Side-chain requirements of a minibinder against a DUF465 protein from Grimontia celer

A methionine, its flexible, nonpolar side chain projecting from a helix among charged neighbours, lay at the centre of the binding site. It belonged to the target, a DUF465 domain-containing protein from Grimontia celer, which was paired with a 74-residue minibinder.

Target sequence: MQGENHALMFEFPEYKEKIHDMKMADKAFCSLVDEYHHLDHRIRGLEMAKIPTDDENFRNMKVRRMQLKDEIYEQISK

Starting binder: SIEEKVREVLSGVEPIHLSRGIKKILENGTPPEEAIDEIAEKSGLSEEAKRILREAAASESSPEDFAYFLLRFL

Computed backbone of the complex, before any changes:
């Protein structure tokens, strides 16, 4: 379904507690997670509004979300 | 449909391997066939799964359009 929730708890359920703990201990990591969730929420809103999939700005937002998710994963899987 | 077949193939691919393939195409200009081979190797995909991904790549007008097609699955 378009507009799927990509919240980190659904993407990385086994890391839920570690993500919570790292957010509390590391402000940079907290900002990274906040940016990811804010961007995911904006993307989901655009998907529900049926923005064309080839819109350049929309594509850039999805690429950025992918980059943020990868960076978060690299930090939590250490 | 080709999209349904690709979705089934990618269900066996770790998101990190898919995203790296996408980034190689978009950022490094890696040919789609090379990115597909790497995804397949990392994910243990069958030759049939690789063929499906190559068919999808061939149906797109550019390597970048293929990468954006793949991005729909993340």
């Amino acid at each position: 379904m378009q507009g799927e929730n990509h919240a980190l708890m659904f993407e990385f359920p086994e890391y839920k507690e570690k993500i919570h703990d790292m957010k509390m201990a590391d402000k940079a990591f907290c900002s990274l997670v906040d940016e990811y969730h804010h961007l995911d929420h904006r993307i989901r809103g655009l998907e529900m509004a049926k923005i064309p999939t080839d819109d350049e700005n929309f594509r850039n937002m999805k690429v950025r979300r992918m980059q943020l998710k990868d960076e978060i994963y690299e930090q939590i899987s250490k | 449909s080709i999209e349904e077949k690709v979705r089934e193939v990618l269900s066996g691919v770790e998101p990190i391997h898919l995203s790296r393939g996408i980034k190689k195409i978009l950022e490094n200009g890696t040919p789609p066939e090379e990115a597909i081979d790497e995804i397949a190797e990392k994910s243990g995909l069958s030759e049939e799964a690789k063929r499906i991904l190559r068919e999808a790549a061939a149906s797109e007008s550019s390597p970048e359009d293929f990468a954006y097609f793949l991005l729909r699955f993340l």

All structures and changes in binding described here were predicted, and none was measured. Initially, binder residues Ser19, Ile22, Lys23, Leu71 and Leu74 surrounded that methionine, Met66. Target Asp70 met the binder's Ile16, Ser19 and Lys23, while target Arg59 lay against binder Tyr68. At each step a script mutated the best binder so far, termed the parent, and only improvements were carried forward.

1. Asparagine was introduced in place of Leu26, which grazed target Val63. In silico, affinity declined relative to the parent. The variant could not be placed reliably on the target, though asparagine's poor helix-forming tendency may have contributed.

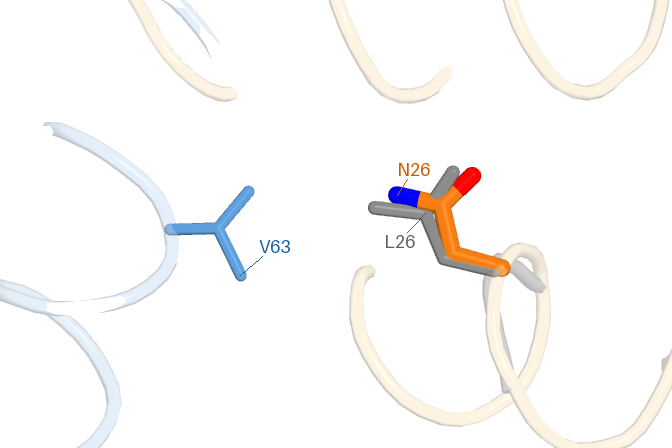
Asparagine (orange) in place of Leu26 (gray), with target Val63 (blue), the variant being overlaid on the parent's pose. Throughout, dashed lines are the polar contacts of just the one model drawn; the text counts only contacts that most of the models share.

2. Glutamate was put in place of Arg72, which had no persistent target contact. The affinity prediction was a large improvement, and the variant became the parent. Glu72 lay against target Lys62 and formed a salt bridge with it, an attraction that apparently outweighed repulsion from target Glu47 nearby.

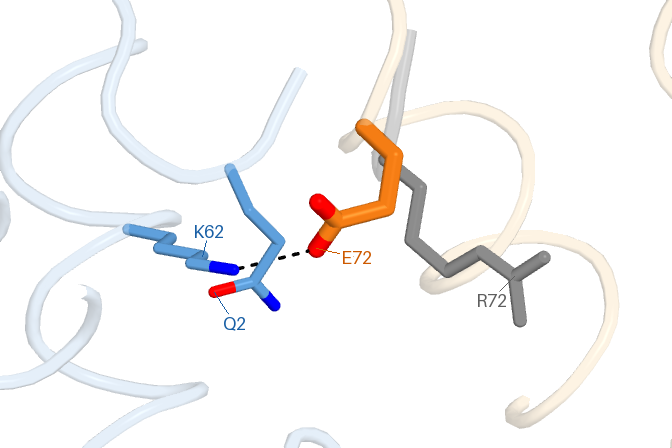
Glutamate in place of Arg72, with target Gln2 and Lys62.

3. Leucine was tried in place of Ser19, which touched target Met66 and hydrogen-bonded to Asp70. Relative to the parent, the variant was expected to bind far worse. No dependable pose emerged. Leucine lacks serine's hydroxyl and may also have been too bulky here.

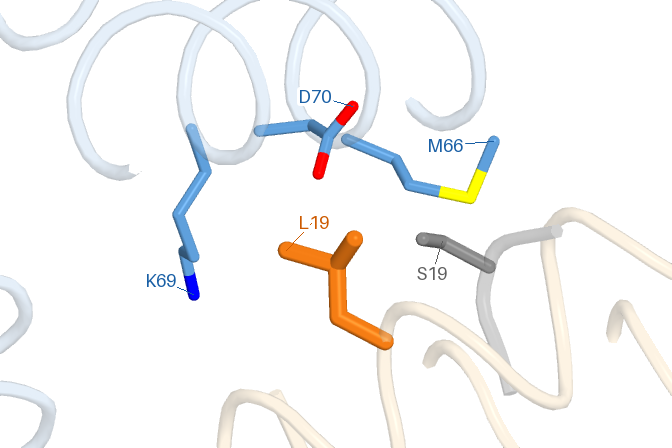
Leucine in place of Ser19, with target Met66, Lys69 and Asp70.

4. Asparagine went in place of the terminal Leu74, which rested on target Met66. Computed affinity improved over the parent, and the mutation was kept. Asn74 hydrogen-bonded to target Lys69, suggesting that a polar group suited this charged border of the site.

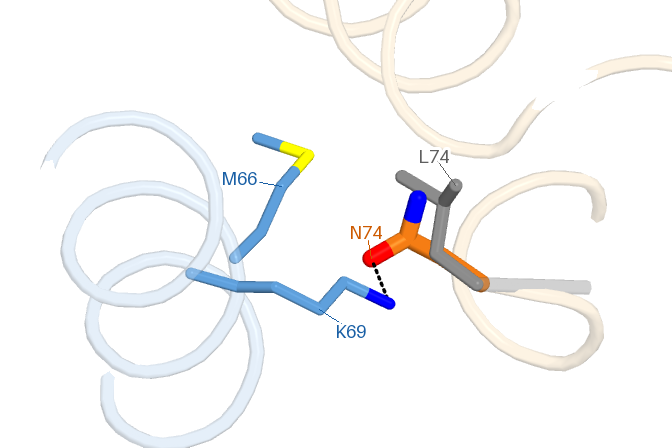
Asparagine in place of Leu74, with target Met66 and Lys69.

5. Phenylalanine in place of Ile22 was combined with aspartate in place of Asn74; the old residues contacted target Met66 and Lys69, respectively. The prediction was a steep decline in affinity. The bound arrangement was uncertain, and although the ring may have crowded target Met66, neither mutation could be blamed alone.

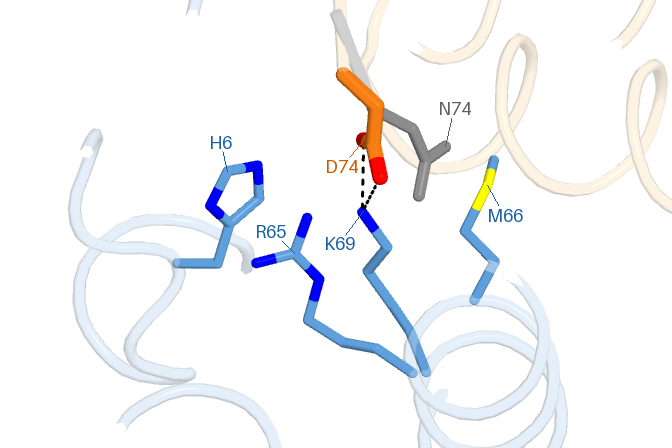
Aspartate in place of Asn74, with target His6, Arg65, Met66 and Lys69.

6. Tryptophan was put in place of Ile16, which lay against target Asp70 and Tyr73. Relative to the parent, binding was expected to be about the same. Trp16 retained only the Tyr73 contact, so nonpolar packing against that ring may have sufficed.

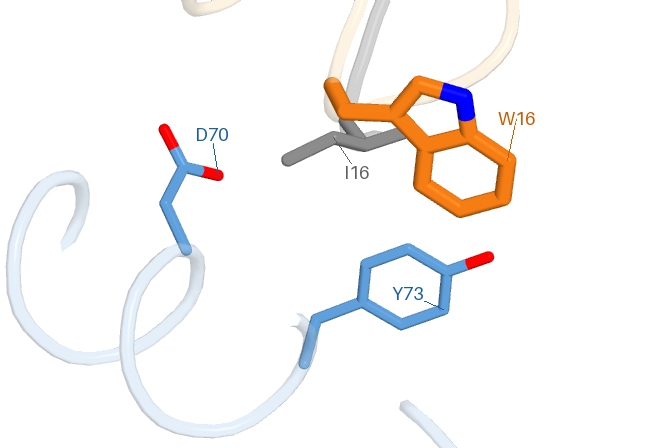
Tryptophan in place of Ile16, with target Asp70 and Tyr73.

7. Phenylalanine went in place of Leu71, which sat among target Lys62, Val63 and Met66. In silico, affinity fell far below the parent's. No reliable complex was obtained; a rigid ring perhaps could not fit the space that held leucine.

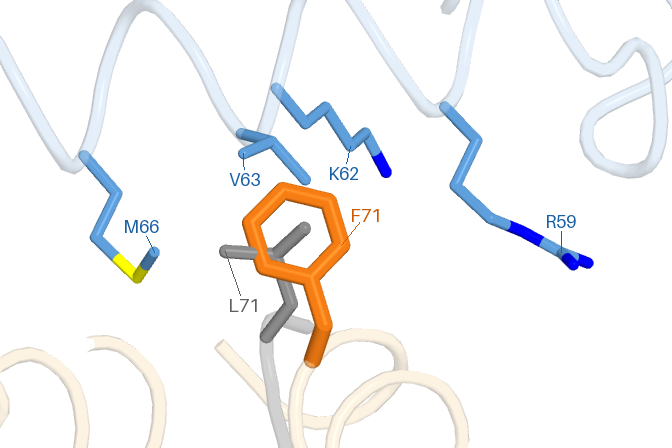
Phenylalanine in place of Leu71, with target Arg59, Lys62, Val63 and Met66.

8. This step brought tyrosine in place of Arg7 and lysine in place of Ser61, where neither original residue consistently touched the target. The affinity prediction was an improvement, and both mutations entered the parent. Tyr7 met target Met1, while Lys61 found no partner. The added packing was a plausible cause, but the mutations were not tested separately.

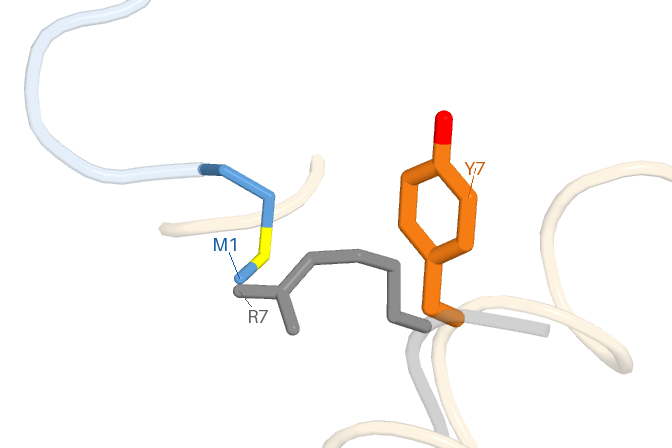
Tyrosine in place of Arg7, with target Met1.

9. Tyrosine was tried in place of Glu27, which brushed target Gln67. The variant was expected to bind much as the parent did. Tyr27 only skimmed target Val63 and Gln67, probably burying too little surface to matter.

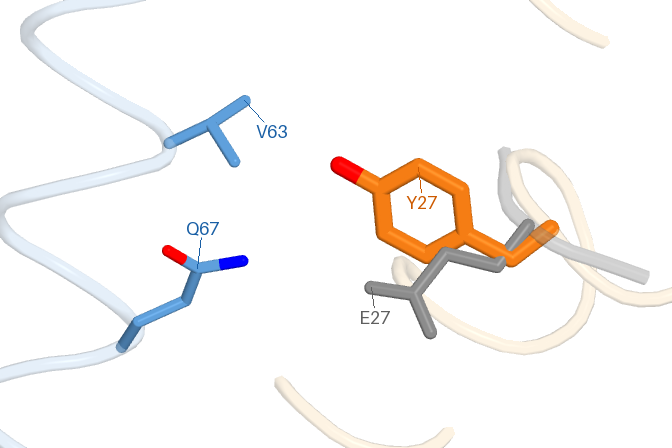
Tyrosine in place of Glu27, with target Val63 and Gln67.

10. Glutamine went in place of Glu60, a loop residue without lasting target contacts. Modelled affinity was on par with the parent's. Gln60 made none either, which presumably explained why removing the charge mattered little.

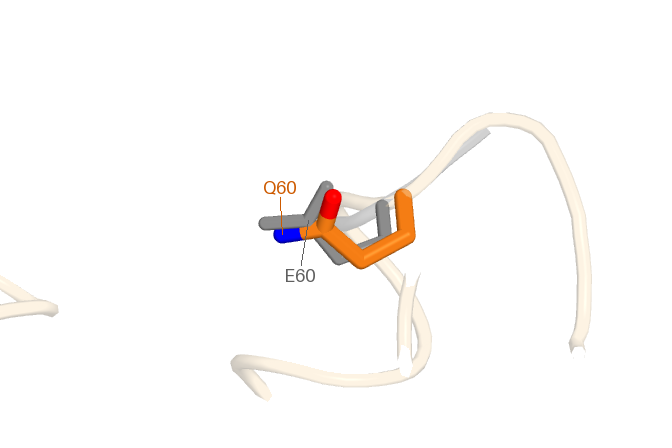
Glutamine in place of Glu60, with no target residue near enough to draw.

11. Lysine was put in place of Ile16, the neighbour of target Asp70 and Tyr73. The affinity prediction was a decline from the parent. Lys16 scarcely reached Tyr73 and formed no salt bridge with Asp70, so packing seemed to have been lost without electrostatic compensation.

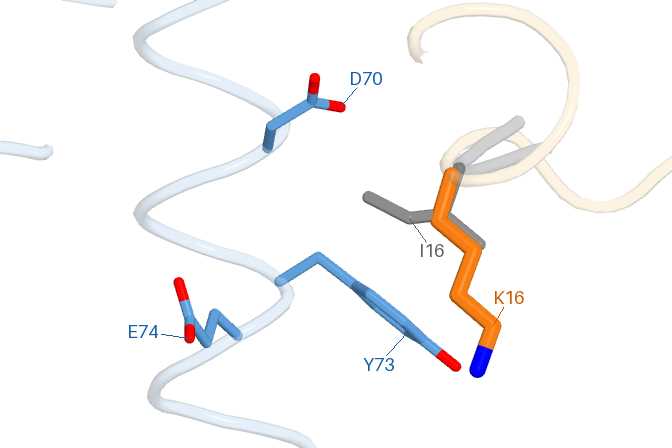
Lysine in place of Ile16, with target Asp70, Tyr73 and Glu74.

12. Tryptophan in place of Ile16, which touched target Asp70 and Tyr73, was paired with lysine in place of Arg51, which lacked a steady partner. Relative to the parent, predicted binding was essentially unchanged. Trp16 again leaned on Tyr73, and Lys51 preserved the positive charge without engaging the target.

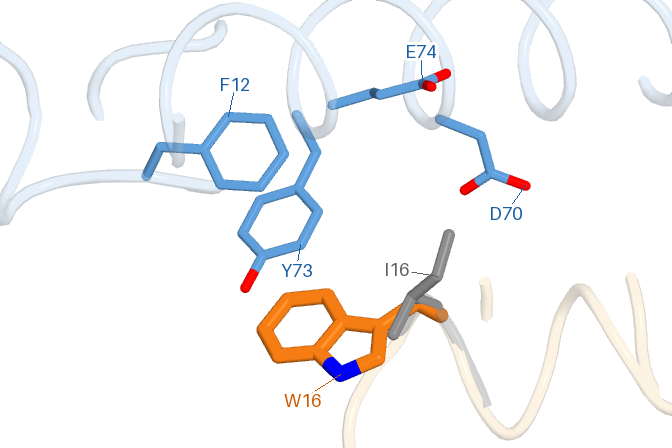
Tryptophan in place of Ile16, with target Phe12, Asp70, Tyr73 and Glu74.

13. Tryptophan in place of Ile16 was next joined by tyrosine in place of Glu27. The isoleucine had contacted target Asp70 and Tyr73, and the glutamate, marginally, Gln67. In silico, affinity stayed level with the parent's. Trp16 reached target Phe12 and Tyr73, and Tyr27 grazed Val63 and Gln67, but binder Asn74 lost the packing it made against target Met66 in the parent. Gains and losses may have cancelled.

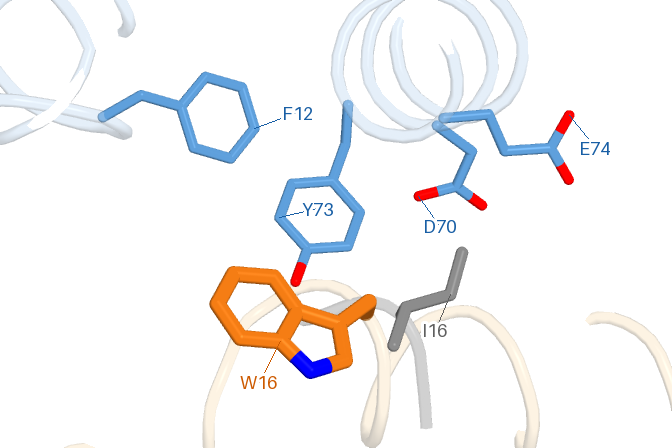
Tryptophan in place of Ile16, shown beside target Phe12, Asp70, Tyr73 and Glu74.

14. Arginine was introduced in place of Lys50, which had no stable target contact. The affinity prediction showed no real departure from the parent. Arg50 gained no partner, consistent with a conservative exchange outside the interface.

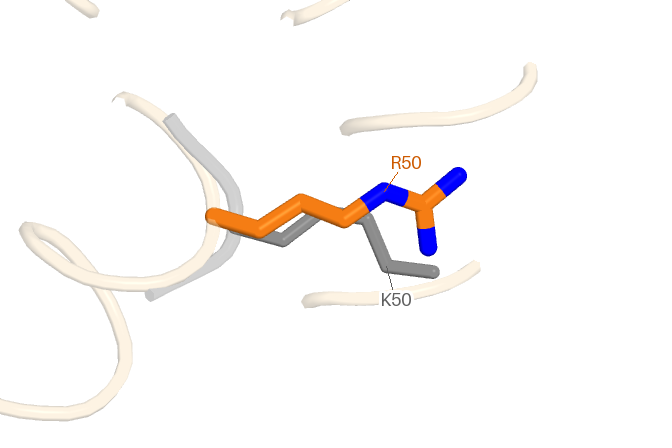
Arginine in place of Lys50, with no target residue near enough to draw.

15. Glutamine in place of Glu14, which had no regular target contact, accompanied alanine in place of Tyr68, which lay against target Arg59. The variant was expected to bind far worse than the parent. Gln14 remained unengaged and Ala68 still touched Arg59, so the contacts alone offered no explanation. Loss of the broad aromatic surface was a likely cause, though not an isolated one.

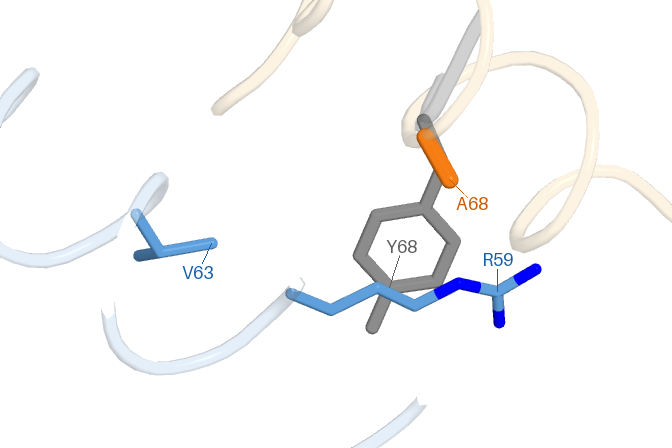
Alanine in place of Tyr68, with target Arg59 and Val63.

16. Alanine went in place of Leu71 and aspartate in place of Glu72. The leucine had touched target Lys62, Val63 and Met66; the glutamate, near target Glu47, had a salt bridge to Lys62 and a backbone hydrogen bond to Met1. Computed affinity dropped sharply relative to the parent. No trustworthy pose was found, but the shorter side chains may have left a cavity, weakened the salt bridge, or both.

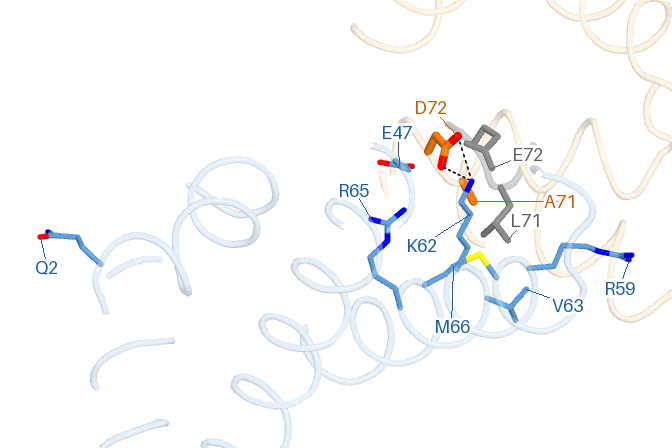
Alanine in place of Leu71 and aspartate in place of Glu72, with target residues including Glu47, Lys62, Val63 and Met66.

17. Methionine in place of Ser19 was combined with arginine in place of Phe73. The serine had engaged target Met66 and Asp70, and the phenylalanine target Met1. The affinity prediction was a large decline, with the pose unresolved. As in step 3, a larger nonpolar residue had displaced a hydrogen-bonding serine, although losing the phenylalanine could also have mattered.

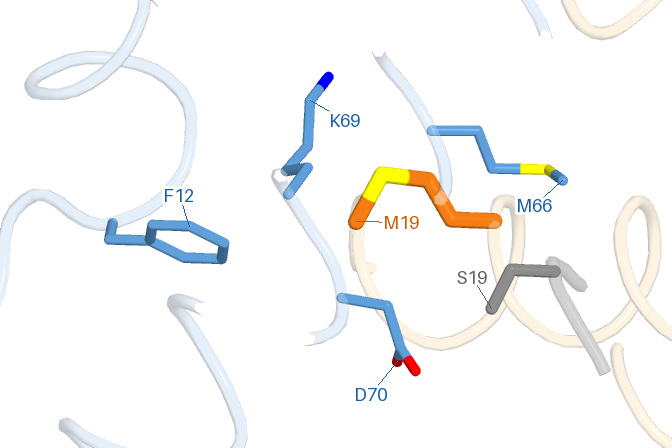
Methionine in place of Ser19, with target Phe12, Met66, Lys69 and Asp70.

18. Leucine was tried in place of Tyr7, which rested on target Met1. Relative to the parent, the variant was predicted to bind about equally. Leu7 kept that contact, suggesting that nonpolar surface served here without an aromatic ring.

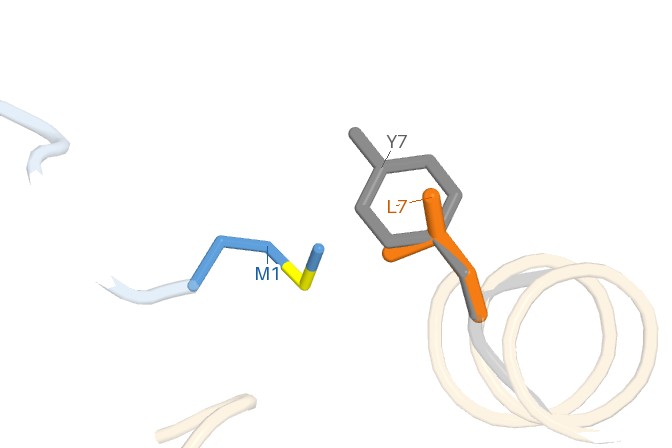
Leucine in place of Tyr7, with target Met1.

19. Valine in place of Ile16 came with glutamine in place of Asp65. The isoleucine had touched target Asp70 and Tyr73, and the aspartate had formed a salt bridge with target Arg59. In silico, affinity declined relative to the parent. Val16 kept only Tyr73, while Gln65 reduced the salt bridge to a hydrogen bond; either change could have been responsible.

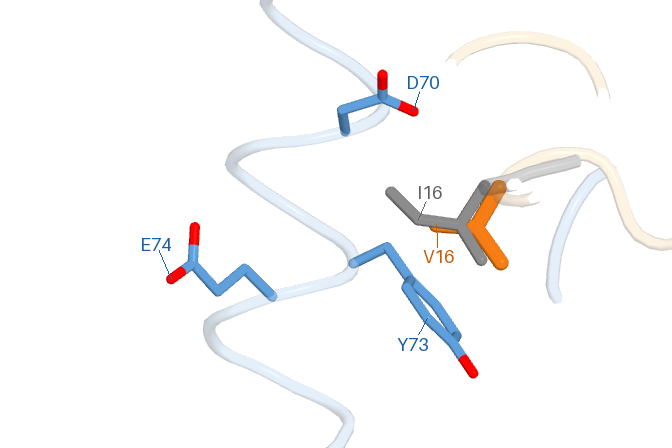
Valine in place of Ile16, with target Asp70, Tyr73 and Glu74.

The best design was the parent established at step 8, predicted to bind far better than the starting binder through a confidently modelled interface. It carried tyrosine in place of Arg7, lysine in place of Ser61, glutamate in place of Arg72 and asparagine in place of Leu74.

Final binder: SIEEKVYEVLSGVEPIHLSRGIKKILENGTPPEEAIDEIAEKSGLSEEAKRILREAAASEKSPEDFAYFLLEFN

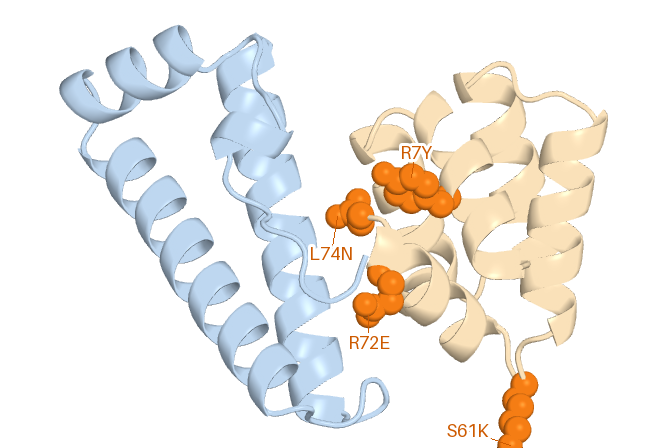
The final complex, with the target pale blue, the binder pale orange and side chains differing from the start as orange spheres.

Overall, the predictions favored a close fit around target Met66, supplied by the binder's aliphatic Ile22 and Leu71 and its small Ser19, which joined Lys23 in bonding to target Asp70. Around this centre they favored polar partners for the target's basic residues: glutamate at binder position 72 for Lys62, asparagine at 74 for Lys69 and, less certainly, aspartate at 65 for Arg59. Isoleucine or tryptophan at 16 suited target Tyr73, tyrosine or leucine at 7 suited target Met1, and the tyrosine at 68 appeared worth retaining. The predictions disfavored bulky nonpolar residues at 19, phenylalanine at 71, lysine at 16 and asparagine at 26, while the exchanges tried at 27, 50, 51 and 60 made little difference.